Biochemist: The target is a BolA-like protein: MSVARGVYSARIREKLTQALNPSRLVLIDESHKHAGHREDSGLGETHFRLEIVSSSFEGERLVARHRKVYDILKEELEERVHALSLSTRTPEEAPEEAPEEAPKEAPQKGTE

The starting binder is a nanobody: QVQLVETGGGLVQPGGSLRLSCTASGFISGLSSMNWVRQAPGKGLEWLSRILVINDVTKYADSVKGRFTISRDNAKNTLYLQMNSLQPDDTAVYFCARSPSDSGPDVGGMDSWGQGTQVTVSS

Modelled complex:
Amino acid sequence: MSVARGVYSARIREKLTQALNPSRLVLIDESHKHAGHREDSGLGETHFRLEIVSSSFEGERLVARHRKVYDILKEELEERVHALSLSTRTPEEAPEEAPEEAPKEAPQKGTE
Amino acid sequence: QVQLVETGGGLVQPGGSLRLSCTASGFISGLSSMNWVRQAPGKGLEWLSRILVINDVTKYADSVKGRFTISRDNAKNTLYLQMNSLQPDDTAVYFCARSPSDSGPDVGGMDSWGQGTQVTVSS
């Protein structure tokens, strides 16, 4: 599992943190699964998988949660990102597993 | 379950314009993207542009940016491609295609395709 680390990854993390105050935020660059054509120039950051747990999703149906994320990331989706694969949950929908999430440390190959 | 039909192709002189339409029959999820893809004679598929159904955000391949404009009319369930400043190397069959949000706009991730419409740019 590869952790996203580029310029667009940093923008995405910052914007989602500010807008959604997530209790869990996992952002993985999956561009390698779609690369090999001229469209991506080999630089990555075109396909991301996002797992977001936030109380800001309480009371919202899936389409509304996804629209919120897509609206937050409008500029990134226009400039570089081809596609997002989203998992959007409230804390009640997601069991607590680790006490610390991405904001305190960057995930590496293998988690803490 | 979604059927896509392209229209608007034809013969045009260099520098000319065409507007392609793609009418969908069936439901298009707000989690989908709608795409234009072309195939020039003897070449592979080239992705051109997509529009996100959820918020109408667009993206373009560098080869067409500034010349082509993708748009949707949700009431008519129709996708458009306005093509300006056409040149002979824009000659191709043009397809509309749908991609689910989790597979992205890569041509391998498209789950519904139209039959294509021929665009020929020739003097």

Structural biologist: All the structures and binding effects we discuss are computed predictions, not measurements.

Biochemist: The binder's G30, in CDR1, has no steady target contact. Is G30→E a gain or a loss for binding?

Structural biologist: A large predicted gain, so it becomes the baseline. The glutamate rests against target V63 and forms a salt bridge with R67, which probably anchors the loop to that helix. Binder S101 also gains a hydrogen bond to target Y70.

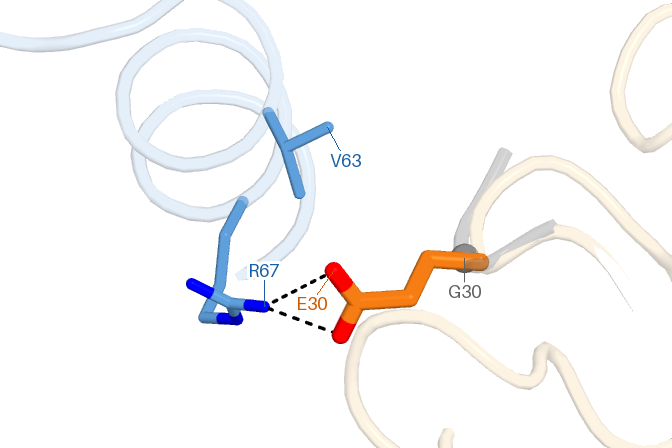
G30→E, with the old residue gray, the new one orange and target V63 and R67 blue. Throughout, dashed lines are the polar contacts of just the one model drawn; the text follows the consensus of the predictions, so the two can differ.

Biochemist: In CDR2, I54 lies against target H66, R67 and Y70. Does I54→T outperform the baseline?

Structural biologist: No, it is predicted to underperform badly. Threonine keeps a backbone hydrogen bond to R67 and still touches Y70, but loses H66. It likely offers too little hydrophobic surface to cover this patch.

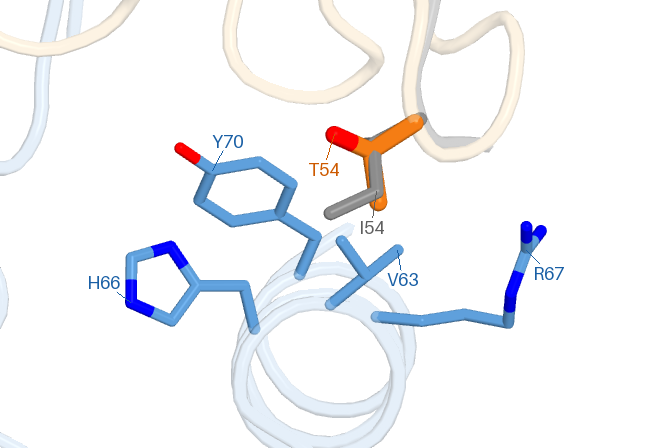
I54→T beside target V63, H66, R67 and Y70.

Biochemist: What does S101→H do, replacing the CDR3 serine that bonds to target Y70?

Structural biologist: Predicted binding strength decreases. Histidine finds no steady partner, so leaving Y70 unengaged here is the likely cost.

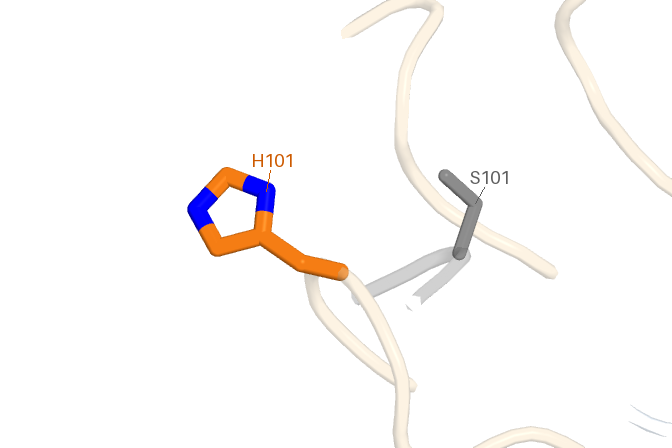
S101→H, with the old binder laid onto the new pose.

Biochemist: Its neighbor D102 touches target S85. Is the D102→T candidate a stronger binder?

Structural biologist: No, it is modelled as weaker. Threonine makes no steady contact, binder S101 loses its bond to target Y70, and binder L52 leaves target L77. The branched side chain may unsettle the loop.

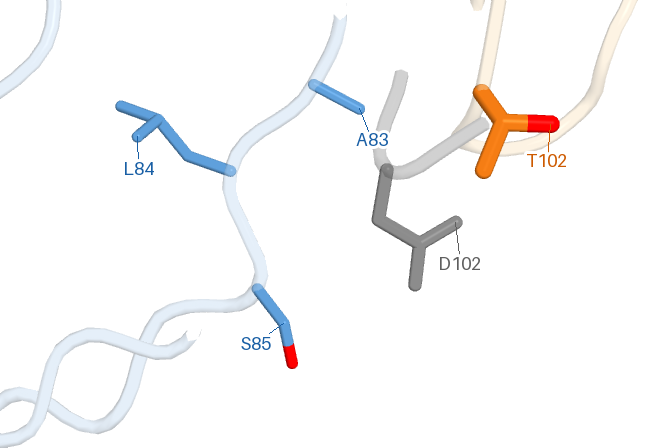
D102→T near target A83, L84 and S85.

Biochemist: V107 in CDR3 has no steady partner. Is V107→A a gain or a loss?

Structural biologist: A predicted wash, so valine stays. Alanine doesn't engage the target either. Binder D102 loses target S85, suggesting that this contact alone matters little.

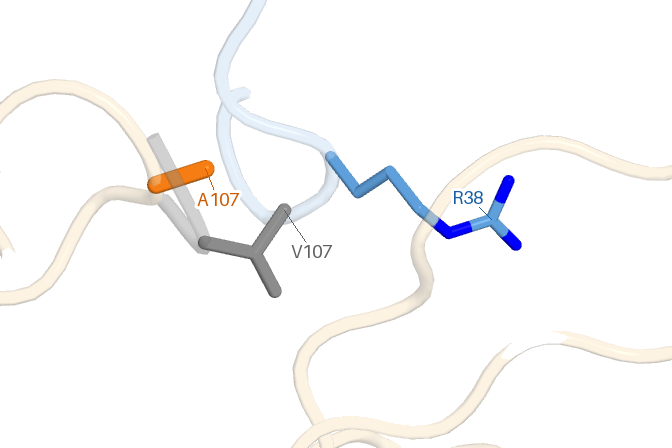
V107→A near target R38.

Biochemist: Back at binder D102, which touches target S85, does D102→Y outperform the baseline?

Structural biologist: No, it underperforms in the prediction. Tyrosine reaches target Y70, but binder S101 loses its hydrogen bond there. The bulky ring may disturb how the loop sits.

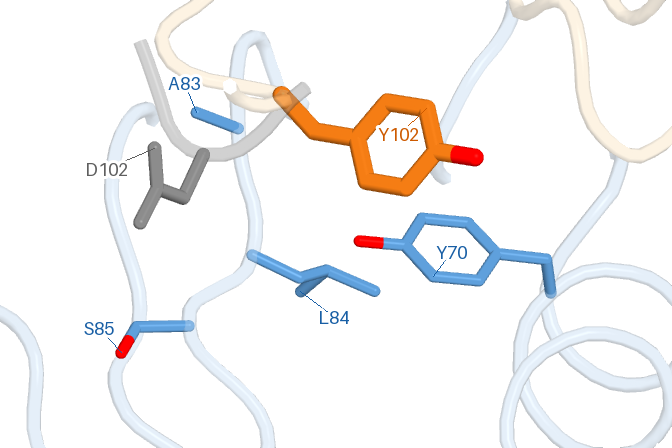
D102→Y with target Y70, A83, L84 and S85.

Biochemist: V57 in CDR2 nestles against target K74, L77 and E78. What is the impact of V57→E?

Structural biologist: Computed binding strength falls sharply. No reliable pose emerges, so the new contacts are unknown. Plausibly, a carboxylate is unwelcome beside hydrophobic L77 and acidic E78.

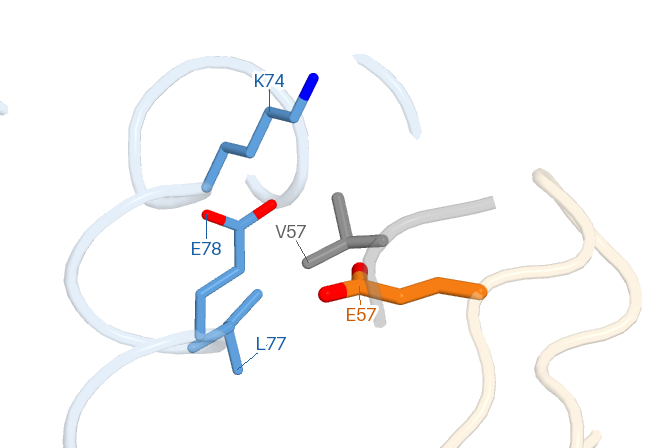
V57→E with target K74, L77 and E78.

Biochemist: CDR2's L52 contacts target Y70 and L77, while CDR3's G104 grazes target H47, H82 and A83. Is L52→Y/G104→Y stronger?

Structural biologist: No, it is predicted to be much weaker, with no trustworthy pose. Either ring could crowd the interface, but this candidate cannot separate their effects.

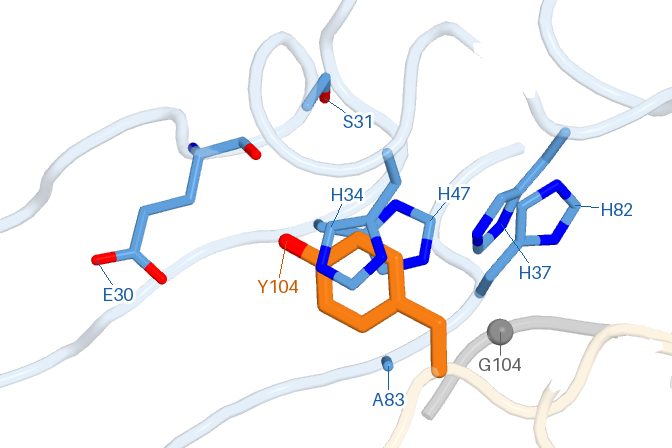
G104→Y, laid onto the earlier design's pose, near target H34, H37, H47, H82 and A83.

Biochemist: L31 in CDR1 only brushes target H66. Would you call L31→A a gain or a loss?

Structural biologist: A large predicted loss. Alanine has no steady contact, and binder S101's bond to target Y70 disappears. The contacts hardly explain so large an effect; perhaps leucine supports the shape of the loops.

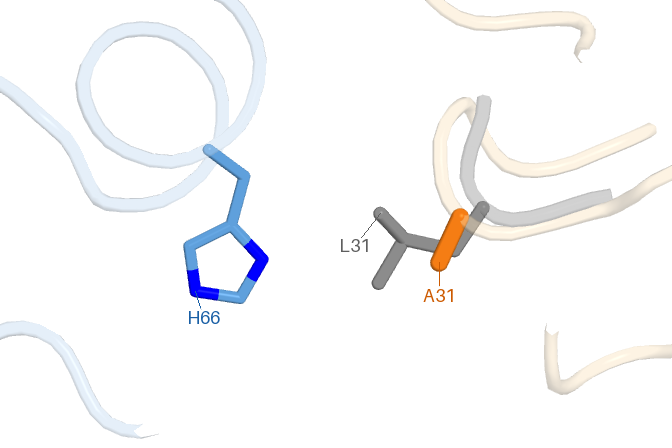
L31→A beside target H66.

Biochemist: R50 in CDR2 hydrogen-bonds to the target backbone at L77, V81 and H82. Does R50→Y beat the baseline?

Structural biologist: No, its modelled binding is far poorer. Tyrosine keeps only the H82 bond, while binder N55 loses its bond to target D71 and binder K59 leaves target R80. A single hydroxyl probably cannot replace arginine's spread of hydrogen-bond donors.

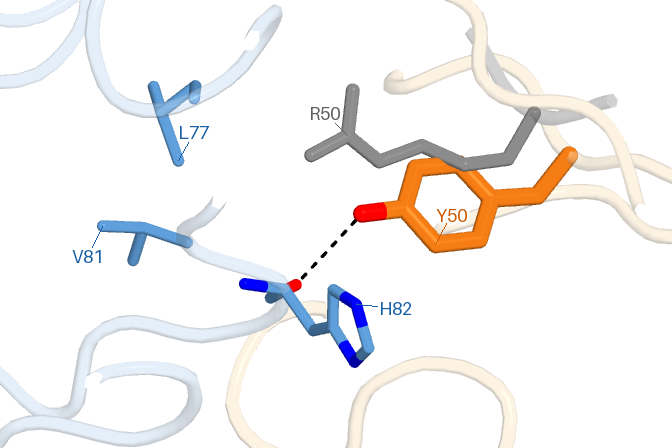
R50→Y with target L77, V81 and H82.

Biochemist: D106 in CDR3 hydrogen-bonds to target H37. How does D106→Y affect binding?

Structural biologist: Predicted strength decreases. Tyrosine lies against H37 without the hydrogen bond, suggesting that the polar interaction is worth more than the packing.

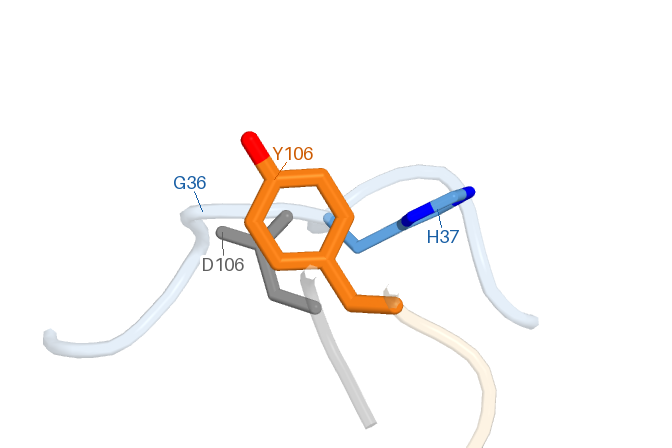
D106→Y beside target G36 and H37.

Biochemist: Is D102→L, replacing the aspartate against target S85, stronger than the baseline?

Structural biologist: No, it is computed to be weaker. Like tyrosine, leucine reaches target Y70 while binder S101 loses its bond. Bulk or branching here seems to disrupt the loop's fit.

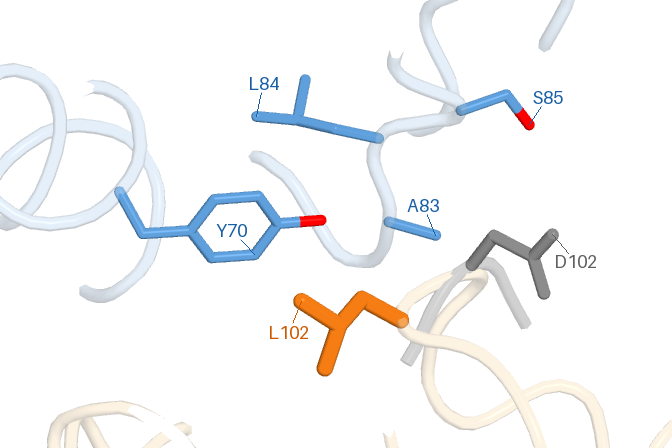
D102→L with target Y70, A83, L84 and S85.

Biochemist: And binder S101 itself, with its hydrogen bond to target Y70: is S101→L a gain or a loss?

Structural biologist: A predicted gain, and it joins E30 in the baseline. Leucine sits against Y70, though binder L52 loses target L77. Hydrophobic contact with the aromatic ring apparently more than repays the missing hydrogen bond.

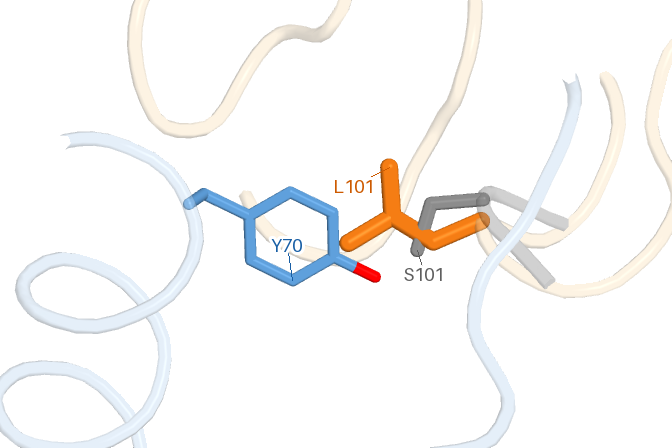
S101→L beside target Y70.

Biochemist: Binder D102 still touches target S85. Does D102→S outperform this new baseline?

Structural biologist: No, they are predicted to perform alike, so aspartate stays. Serine keeps that contact, suggesting that a small, polar side chain suffices without the charge.

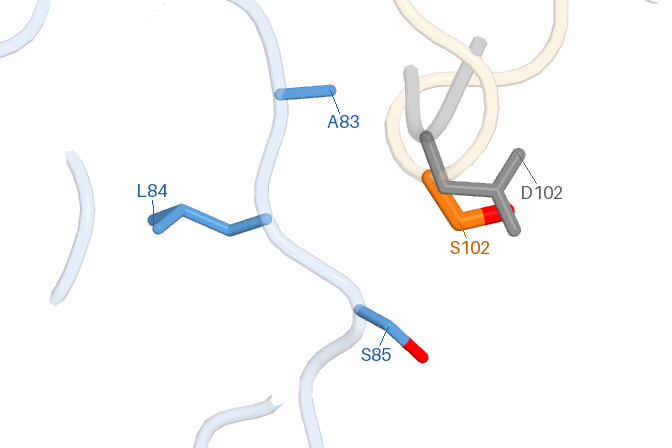
D102→S near target A83, L84 and S85.

Biochemist: Binder L52 now contacts only target Y70. What is the impact of L52→Y alone?

Structural biologist: Expected binding drops steeply. Tyrosine touches target Y70 and L77 and bonds to the H82 backbone. However, binder R50 loses its bonds to target L77 and V81, and binder V57 also parts from L77. The ring seems to make its contacts by displacing more valuable ones.

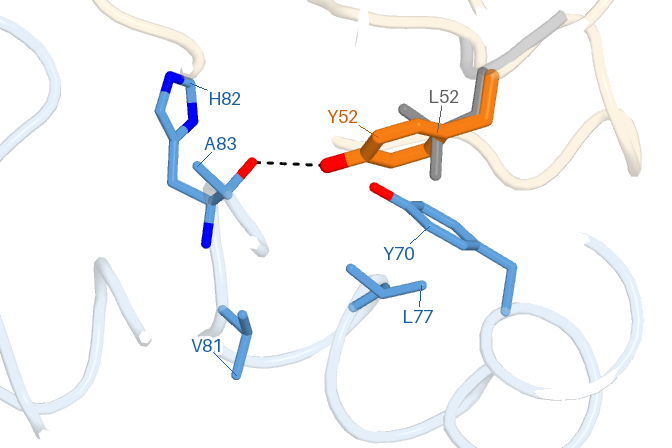
L52→Y among target Y70, L77, V81, H82 and A83.

Biochemist: Binder I54 covers target H66, R67 and Y70. Is the I54→Q candidate stronger?

Structural biologist: No, far weaker in the prediction, with no dependable pose to inspect. Together with the threonine result, this suggests that the patch needs a hydrophobic partner.

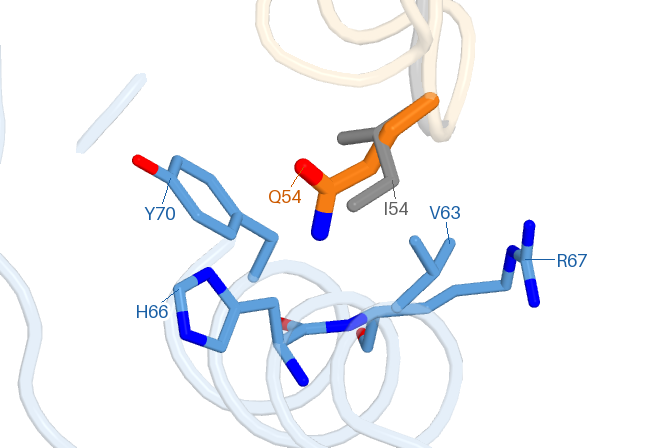
I54→Q, laid onto the earlier design's pose, with target V63, H66, R67 and Y70.

Biochemist: In CDR3, L101 touches target Y70 and P105 touches target H82. Is L101→I/P105→L a gain or a loss?

Structural biologist: A predicted gain, and both substitutions are kept. Each position retains its partner, while binder K59 trades contact with target R80, V81 and H82 for a hydrogen bond to the E79 backbone. Better hydrophobic fit or release of proline's backbone constraint might help, but neither substitution can be credited alone.

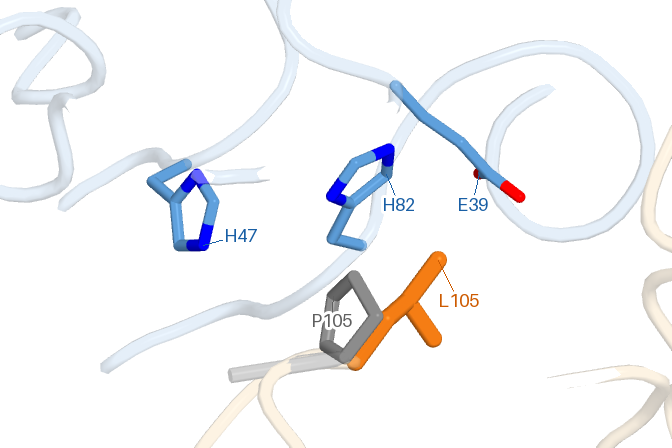
P105→L near target E39, H47 and H82.

Biochemist: Binder D102 now only skims target A83 and L84, and binder G104 skims target H47, H82 and A83. What does D102→E/G104→N do?

Structural biologist: Predicted binding strength decreases greatly. Glutamate reaches target S85, asparagine just brushes A83, and binder K59 swaps its bond to target E79 for contact with R80 and H82. Those contacts don't explain the drop. The loop may need glycine's flexibility or a short residue at 102.

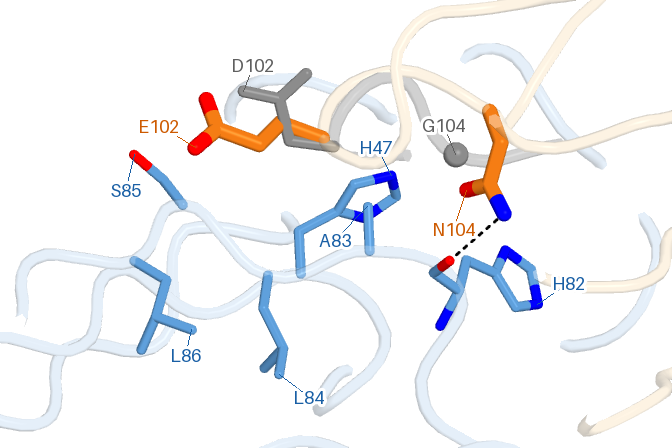
D102→E/G104→N with target H47, H82, A83, L84, S85 and L86.

Biochemist: Which design comes out best overall?

Structural biologist: The one carrying G30→E/S101→I/P105→L, which has a confidently modelled interface and is predicted to bind far better than the start: QVQLVETGGGLVQPGGSLRLSCTASGFISELSSMNWVRQAPGKGLEWLSRILVINDVTKYADSVKGRFTISRDNAKNTLYLQMNSLQPDDTAVYFCARSPIDSGLDVGGMDSWGQGTQVTVSS

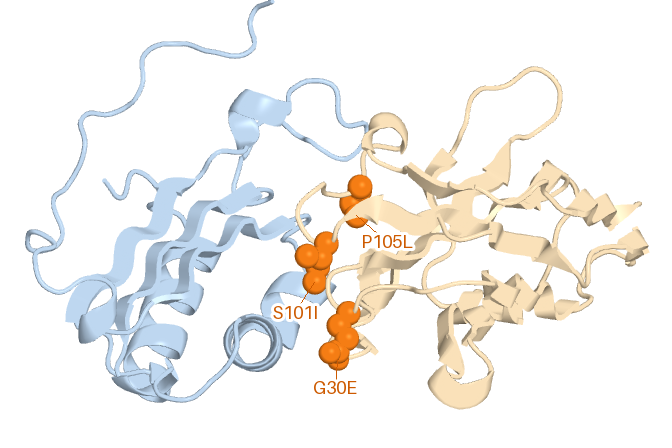
The final complex, with the target pale blue, the binder pale orange and the changed side chains as orange spheres.

Biochemist: So what does this target want from a binder?

Structural biologist: The predictions favor hydrophobic cover for its helical surface: binder L52, I54 and I101 around target Y70, and binder V57 against target L77. Leucine is also favored over alanine at binder position 31, near target V63. Polar anchors complete the site, with binder E30 pairing with target R67, and binder R50 bonding to the target backbone at L77, V81 and H82. In CDR3, the favored designs have aspartate or serine at 102 and aspartate at 106, and can accommodate leucine at 105 against target H82.

On the binder, the predictions argue against polar residues at 54, negative charge at 57, histidine at 101, tyrosine at 50, 52 or 106, and bulky or branched replacements at 102. Keeping G104 is prudent, although it is never changed alone. A new contact seems worthwhile only when it spares the key interactions around it.